A proline, set in a helix between an arginine and a glutamate, offers a small nonpolar surface in a highly charged site on the target, a DUF1772 domain-containing protein from Mycobacteriales. The binder is an antibody Fv. All structures and binding outcomes here are computed predictions, not measurements.

Target sequence: MRLSKRDVPLIASAALFVVSQANIVRLLGPAGPRVLEVQTAWSARRYREILEKMDVRETARFRSHYYPDFVHPAIYAVALRAGAERLGELMPIPPATARVLALAPVLSAAGDYVENIVGLHLLDRPEHITDSVVRATSAVSIAKWTLALGSLGYLTAGFGSVLVRSIRR

Starting design: VH: EVQLQQSGAELVRAGSSVKMSCKASGYTFTYYGINWVKQRPGQGLEWIGYINPDSGNTKYNEKFKGKTTLTVDKSSSTAYMQLRSLTSEDSAVYFCARRNIYSPASEDFYWGQGTTLTVSS VL: DISMTQGTSSLSARLGDRVTISCRASQDIDKFINWYQQKPDGTVSLLIYYTGHLASGVPSRFSGSGSGTDYSLTISTLEQEDIATYFCQQLDSSPLTFGGGTKLEIK

Backbone model:
């Protein structure tokens, strides 16, 4: 692949994502599995059960991870958009697909911000852990994961295709 | 508005058991955990354990595990602590305290007035 | 178990003095510490949570600080109503141990 002005923002944002992800994983420690579990809970009872798996230290770590997680979505959104822009230099992308790749990371990040605000609120106000709130926030979580992983999947396949073609037979 | 009303002072004989109560009002009882704390004169405060009134799940300080049983009655919004095989070392003031179990470092922390237990030989 | 050591068990100060009460943990507790006030009548209430956050209704003359293993509670201008025993408690790991308490008296 040839170097491009778009390689710098892609590489920089990817590196920052790795650092940010590693930091959140280390902050969470043994509380790490609880994050995805609460994001996919479909009842207040299940949500409360997941929180109760954590001891006092794990609960405090789980709460603390929300704060760097307000920065993390911006980082991955920038990385995914930078990847889409770079891929567009390397292969044709249909205009509708290009628009989705431009918007999906931003919408995914917005979903993450909503999720973080609700998550912190529910920890502080347990009376608001209701079936309707849990289902709404879990629907947001599923939508954001679909958008982010869909974007990542397309970009991975696209760059893989470009690499295969550049290795001439 | 949040109140934890504990049962009255107890004078009991060594070797017997006692069950003291902590009645909650001003909030939905099942949403917050109840902690129990022992205070002997000159010994400071000791955390006994807690109970989640919704699930009935408990966690005990190992020091108290064979000594104490924590229970709740959801219909009366009351938490109970039973102490068994009483000795003079159990003479103390016992507090219940409400805590948000999902945010342990939060301002949601309210104490009852304490129950004085005197164990006679 | 994490032991919590308060530097003094008793402290005398004059009205208007600045008073600092220390609390040391046996290991890093990552700012997961609360402070409680026990009045002479036996009433206990939360004063400060998560190192430095004032509970609702607590006067601004109270403050908390620290990190790692070393924490403190400060009363900027001591008042008569501040006569009490002050306890720290760590919330990092079970059992949720308390400091030994510091009884504050007016000279």

Binder residues carry H: for the heavy chain or L: for the light chain, and target residues have no prefix. Numbering is sequential along each chain and follows no antibody scheme.

That proline, P126, initially lies against H:Y32, H:N100 and H:Y102. Nearby, H:Y31 rests on R48 and E127, while H:N52, H:S55 and H:N57 in CDR-H2 hydrogen-bond to E52. The light chain sets L:F32 against A60 and forms a salt bridge from L:D92 to R57.

What happens with H:N100D/L:L96I, in CDR-H3 and CDR-L3?

Result: Predicted affinity is lower, and the starting design stays. H:N100 hydrogen-bonds to the L123 backbone and touches P126, whereas L:L96 has no stable contact. The mutant cannot be placed reliably. Aspartate lacks asparagine's side-chain donor and brings negative charge near D124, a plausible cost, though the two substitutions are not separated.

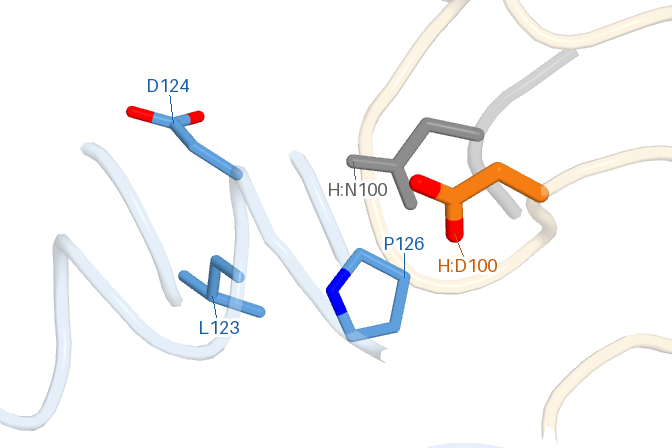
H:N100D beside L123, D124 and P126, with the old side chain gray, the new one orange and target residues blue. These views use one predicted model apiece and draw its polar contacts as dashes; the description keeps to bonds found in a majority of the models.

How does H:N52D/H:R99P, in CDR-H2 and CDR-H3, fare?

Result: The modelled interaction gets weaker, so the pair is dropped. H:N52 hydrogen-bonds to E52, and H:R99 only grazes V56. The mutant's position is uncertain, but aspartate could repel E52, and proline could distort the base of CDR-H3.

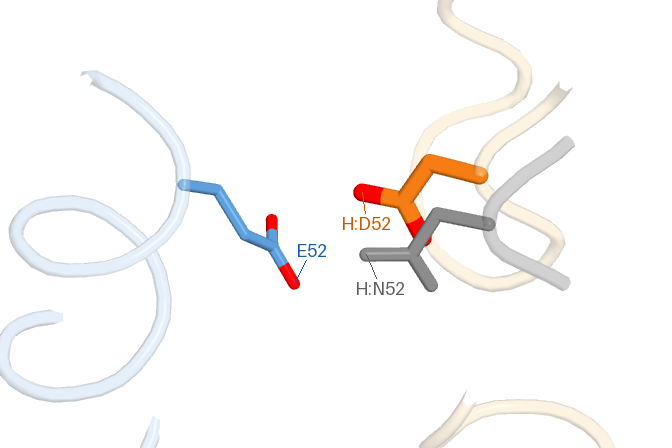
H:N52D with target residue E52.

What does H:S55F/H:Y102F do, with a phenylalanine in each of those loops?

Result: Predicted affinity is higher, making this the best design so far. H:F55 trades serine's hydrogen bond to E52 for packing against R45, E49 and E52, whose side chains have nonpolar stems that can support a ring. H:F102 keeps tyrosine's contacts with L51, L123 and P126 and adds R48, E52 and I129, perhaps fitting this largely hydrophobic patch better without the hydroxyl. H:D54 also gains salt bridges to R45 and R48, although H:K74 approaches the like-charged R45. Either substitution could account for the gain.

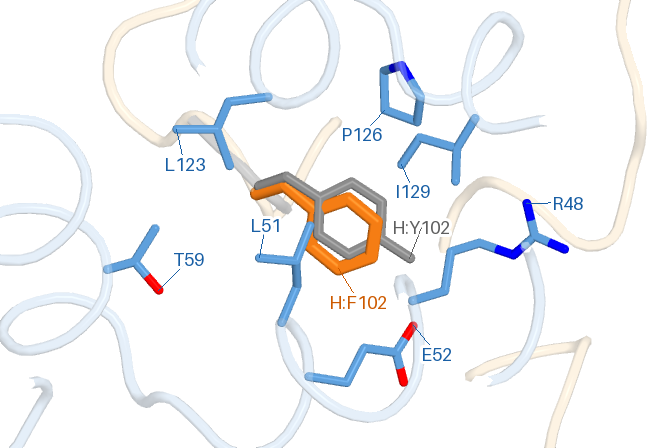
H:Y102F among R48, L51, E52, L123, P126 and I129.

What follows from H:D108E/L:D92Q, in CDR-H3 and CDR-L3?

Result: Predicted affinity is far lower, and neither substitution is kept. H:D108 only brushes D124, but L:D92 forms the salt bridge to R57, which neutral glutamine cannot reproduce. That loss is a likely cause, although no dependable model of this complex emerges and H:D108E may contribute.

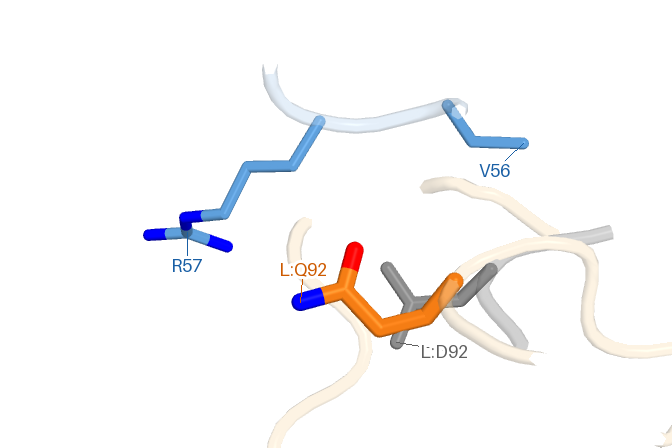
L:D92Q near V56 and R57.

How does H:D54Y/H:R99N, removing a charge each from CDR-H2 and CDR-H3, compare?

Result: The modelled interaction gets stronger, and both substitutions carry forward. H:Y54 lies against R45 and R48 in place of aspartate's salt bridges, while H:99 has no consistent contact before or after. H:F55 now reaches R48, H:Y50 and H:N57 hydrogen-bond to E52, and H:K74 is no longer close to R45, though H:F102 loses R48 and E52. Aromatic rings can pair well with arginine, which may explain the gain, but an indirect effect of H:R99N remains possible.

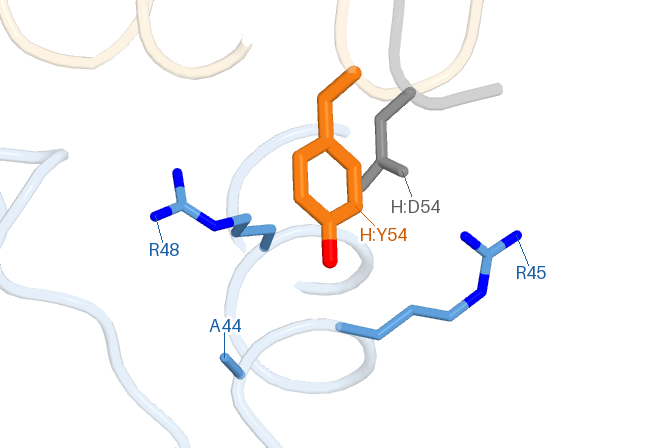
H:D54Y alongside A44, R45 and R48.

What is the effect of H:N100H/H:S103I, both in CDR-H3?

Result: This mutant has higher predicted affinity and becomes the best design so far. H:H100 retains the L123 backbone hydrogen bond and the P126 contact, and adds packing and a backbone hydrogen bond with D124. H:I103, like serine, only skims R63, L123 and D124, now also T59. Elsewhere, H:I101 meets P126, and L:D30 and L:F32 take over packing against R57 from L:D92, while H:Y50 and H:N57 lose their bonds to E52. Histidine's polar ring may suit this exposed backbone, but its share is not isolated.

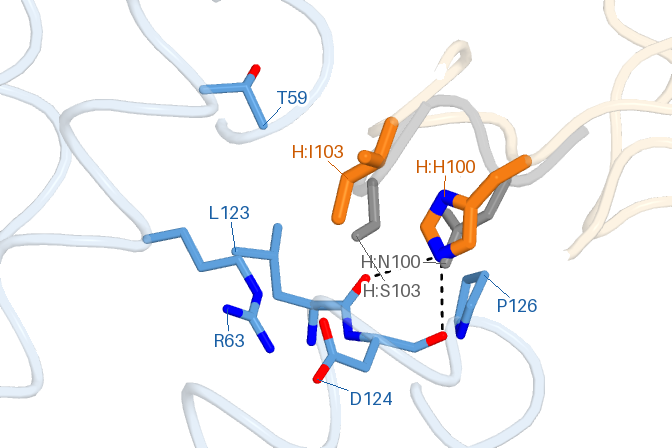
H:N100H/H:S103I with T59, R63, L123, D124 and P126.

Where does H:T28A/H:F102L, in CDR-H1 and CDR-H3, lead?

Result: Predicted affinity is about the same, so the best design so far stands. H:L102 holds L51, E52 and L123 but gives up the ring's contacts with P126 and I129. H:A28 grazes E127, where threonine has no steady partner. H:I101 gains E52, and L:F32 loses R57. Leucine seems to supply enough hydrophobic bulk here.

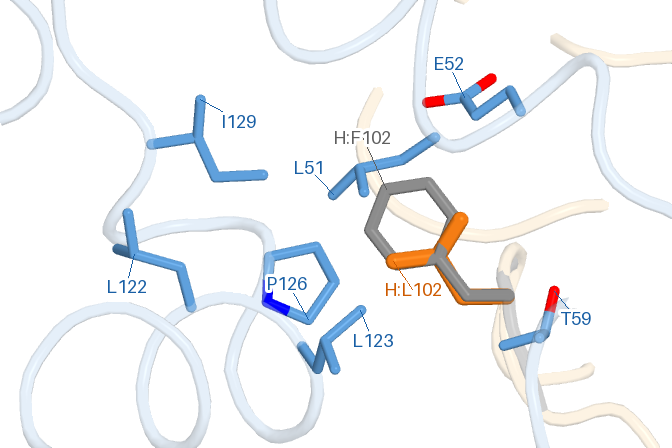
H:F102L amid L51, E52, L123, P126 and I129.

What does H:Y32L, in CDR-H1, do alone?

Result: The modelled interaction is essentially unchanged, and tyrosine stays. Its hydrogen bond to E127 disappears, and leucine finds no lasting contact. The bond appears to add little in this design, perhaps because water competes for the same groups.

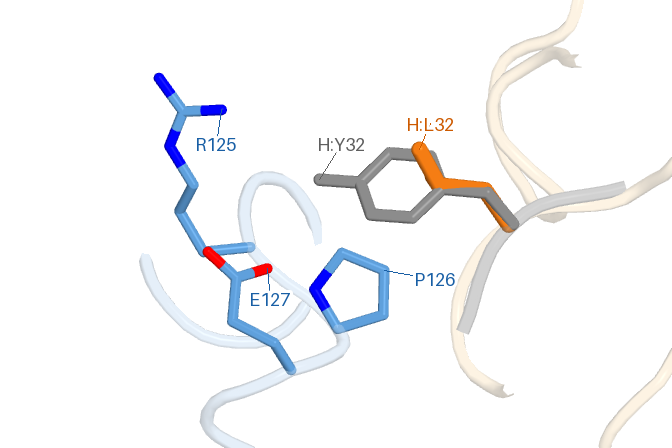
H:Y32L beside R125, P126 and E127.

How does H:Y54W, a larger ring in CDR-H2, perform?

Result: The modelled interaction gets much weaker, and the mutant is set aside. Tyrosine rests against R45 and R48, but tryptophan hardly reaches either, and neighbouring H:F55 loses R48 too. The bulkier ring probably cannot settle against these arginines, suggesting that shape matters as well as aromatic character.

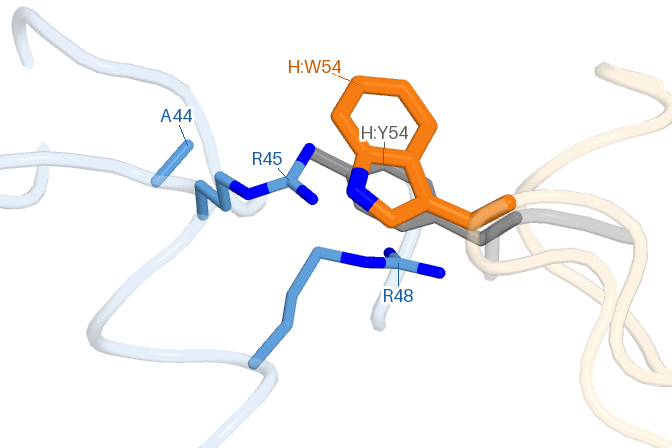
H:Y54W with A44, R45 and R48.

What comes of H:Y32D/H:F102V, in CDR-H1 and CDR-H3?

Result: Predicted affinity falls sharply, and the pair is discarded. Beforehand, H:Y32 bonds to E127 and H:F102 spans L51, E52, L123, P126 and I129; afterwards, no trustworthy arrangement is found. Since leucine is tolerated at each position, the trouble may be aspartate's charge near E127, valine's shorter reach, or both.

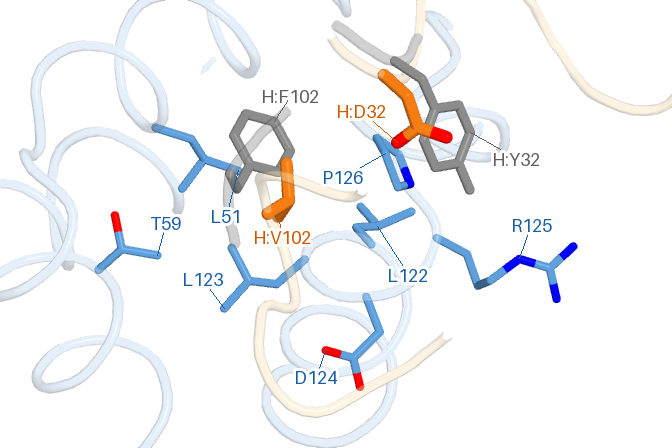
H:Y32D/H:F102V laid onto the earlier design's pose, near L51, L123, D124, R125 and P126.

What about H:Y31F/H:H100V, in the same loops?

Result: A far weaker modelled interaction leaves the best design so far in place. H:Y31 contacts R48, P126 and E127, and H:H100 bonds to the backbone of L123 and D124. Valine's side chain cannot make such bonds, which may be the main cost. The mutant's placement is unresolved, however, and losing the tyrosine hydroxyl could also matter.

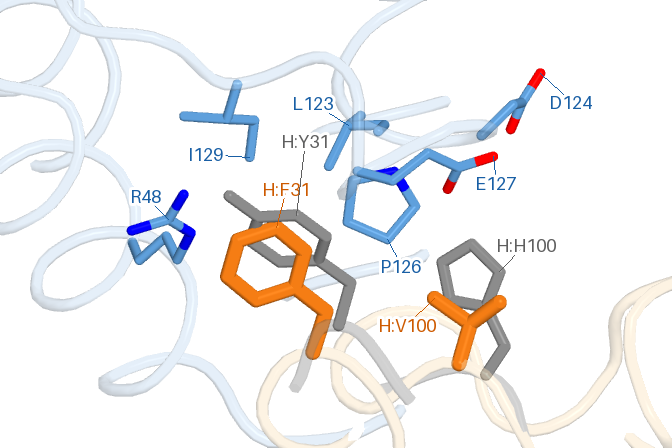
H:Y31F/H:H100V with R48, L123, D124, P126 and E127.

How does the design respond to H:F55T/H:I103S, in CDR-H2 and CDR-H3?

Result: Predicted affinity is much lower, so neither is adopted. H:F55 covers R45, R48, E49 and E52, while H:I103 touches the target only lightly. The new contacts cannot be read with confidence. Serine at H:103 is tolerated in earlier designs, so suspicion falls mainly on replacing the broad ring with a small threonine.

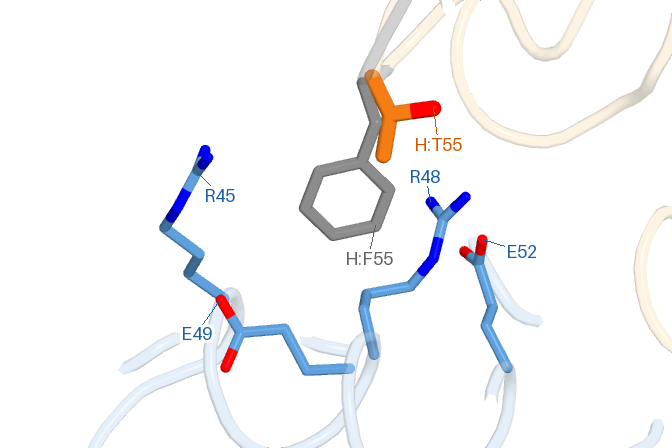
H:F55T laid onto the earlier design's pose, beside R45, R48, E49 and E52.

What does H:I101P change in CDR-H3?

Result: The modelled interaction gets stronger, and this becomes the best design so far. Proline keeps isoleucine's contact with P126 and adds R48, while H:Y31 gains a backbone hydrogen bond with R48. By restricting the backbone, proline may hold the loop in a shape that suits the site.

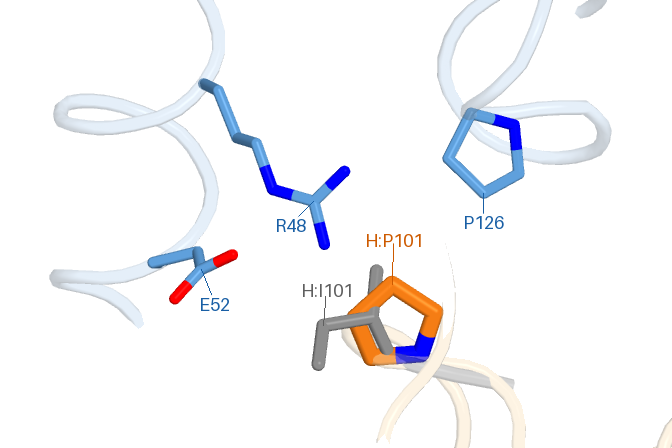
H:I101P near R48, E52 and P126.

How does H:Y32L/H:F55Y, in CDR-H1 and CDR-H2, turn out?

Result: Predicted affinity is lower, and the pair is not retained. H:Y55 preserves phenylalanine's packing and adds hydrogen bonds to the R45 and E49 backbone. Yet H:L32 loses E127 and only brushes P126, H:Y31 loses its bond to R48, and packing lapses between H:H100 and D124 and between H:P101 and R48. H:Y32L alone is neutral in an earlier design, so either the added hydroxyl shifts the interface or H:Y32 may matter more alongside H:P101.

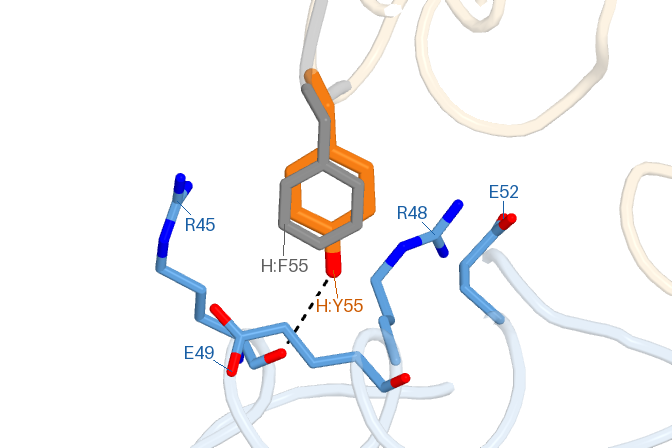
H:F55Y alongside R45, R48, E49 and E52.

What happens with H:T28D/L:S94Y, in CDR-H1 and CDR-L3?

Result: Predicted affinity stays about level, and neither substitution is kept. Both positions lack persistent target contacts before and after, which probably explains why added charge and bulk make little difference.

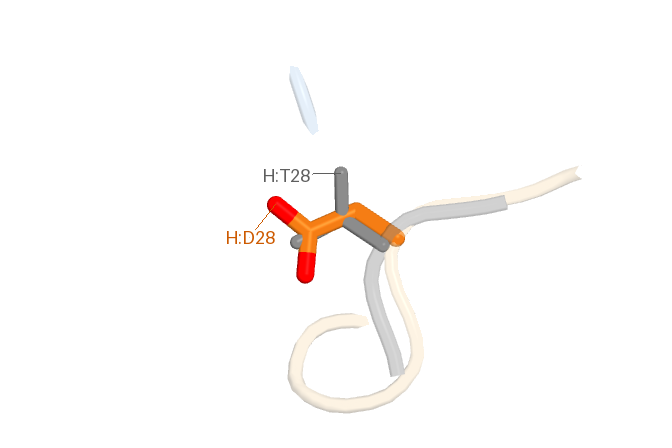
H:T28D, with no target residue close enough to be drawn.

The best design overall carries H:D54Y/H:S55F/H:R99N/H:N100H/H:I101P/H:Y102F/H:S103I. Its predicted affinity is far higher than that of the starting design, and its interface is modelled with confidence.

Final design: VH: EVQLQQSGAELVRAGSSVKMSCKASGYTFTYYGINWVKQRPGQGLEWIGYINPYFGNTKYNEKFKGKTTLTVDKSSSTAYMQLRSLTSEDSAVYFCARNHPFIPASEDFYWGQGTTLTVSS VL: DISMTQGTSSLSARLGDRVTISCRASQDIDKFINWYQQKPDGTVSLLIYYTGHLASGVPSRFSGSGSGTDYSLTISTLEQEDIATYFCQQLDSSPLTFGGGTKLEIK

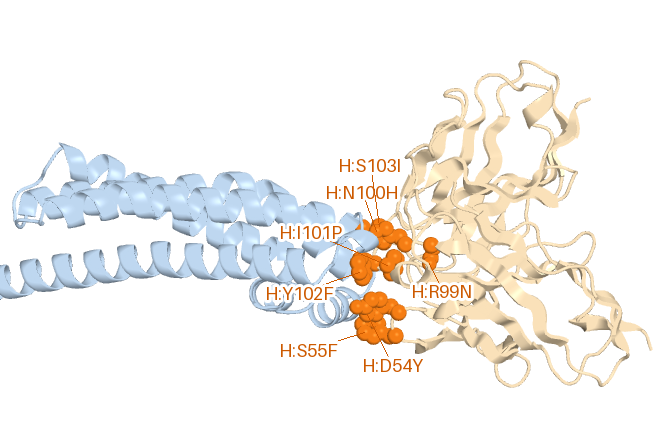
The whole final complex, with the target pale blue, the binder pale orange and side chains that differ from the start as orange spheres.

Against this target, the predictions favor rings laid across the charged helical surface from R45 to E52, with tyrosine at H:54 and phenylalanine at H:55. In CDR-H3 they favor a hydrogen-bonding side chain such as histidine at H:100 for the L123 and D124 backbone, proline at H:101 against R48 and P126, and phenylalanine or leucine at H:102 against L51 and L123. They also support keeping H:Y31 by R48, a neutral hydrogen-bond donor at H:52 for E52, and an acid at L:92 for R57.

The clearest thing to avoid is tryptophan at H:54. On the less certain evidence of paired substitutions, the predictions also disfavor aspartate near the target's acids at H:32, H:52 or H:100, threonine at H:55, and valine at H:100 or H:102.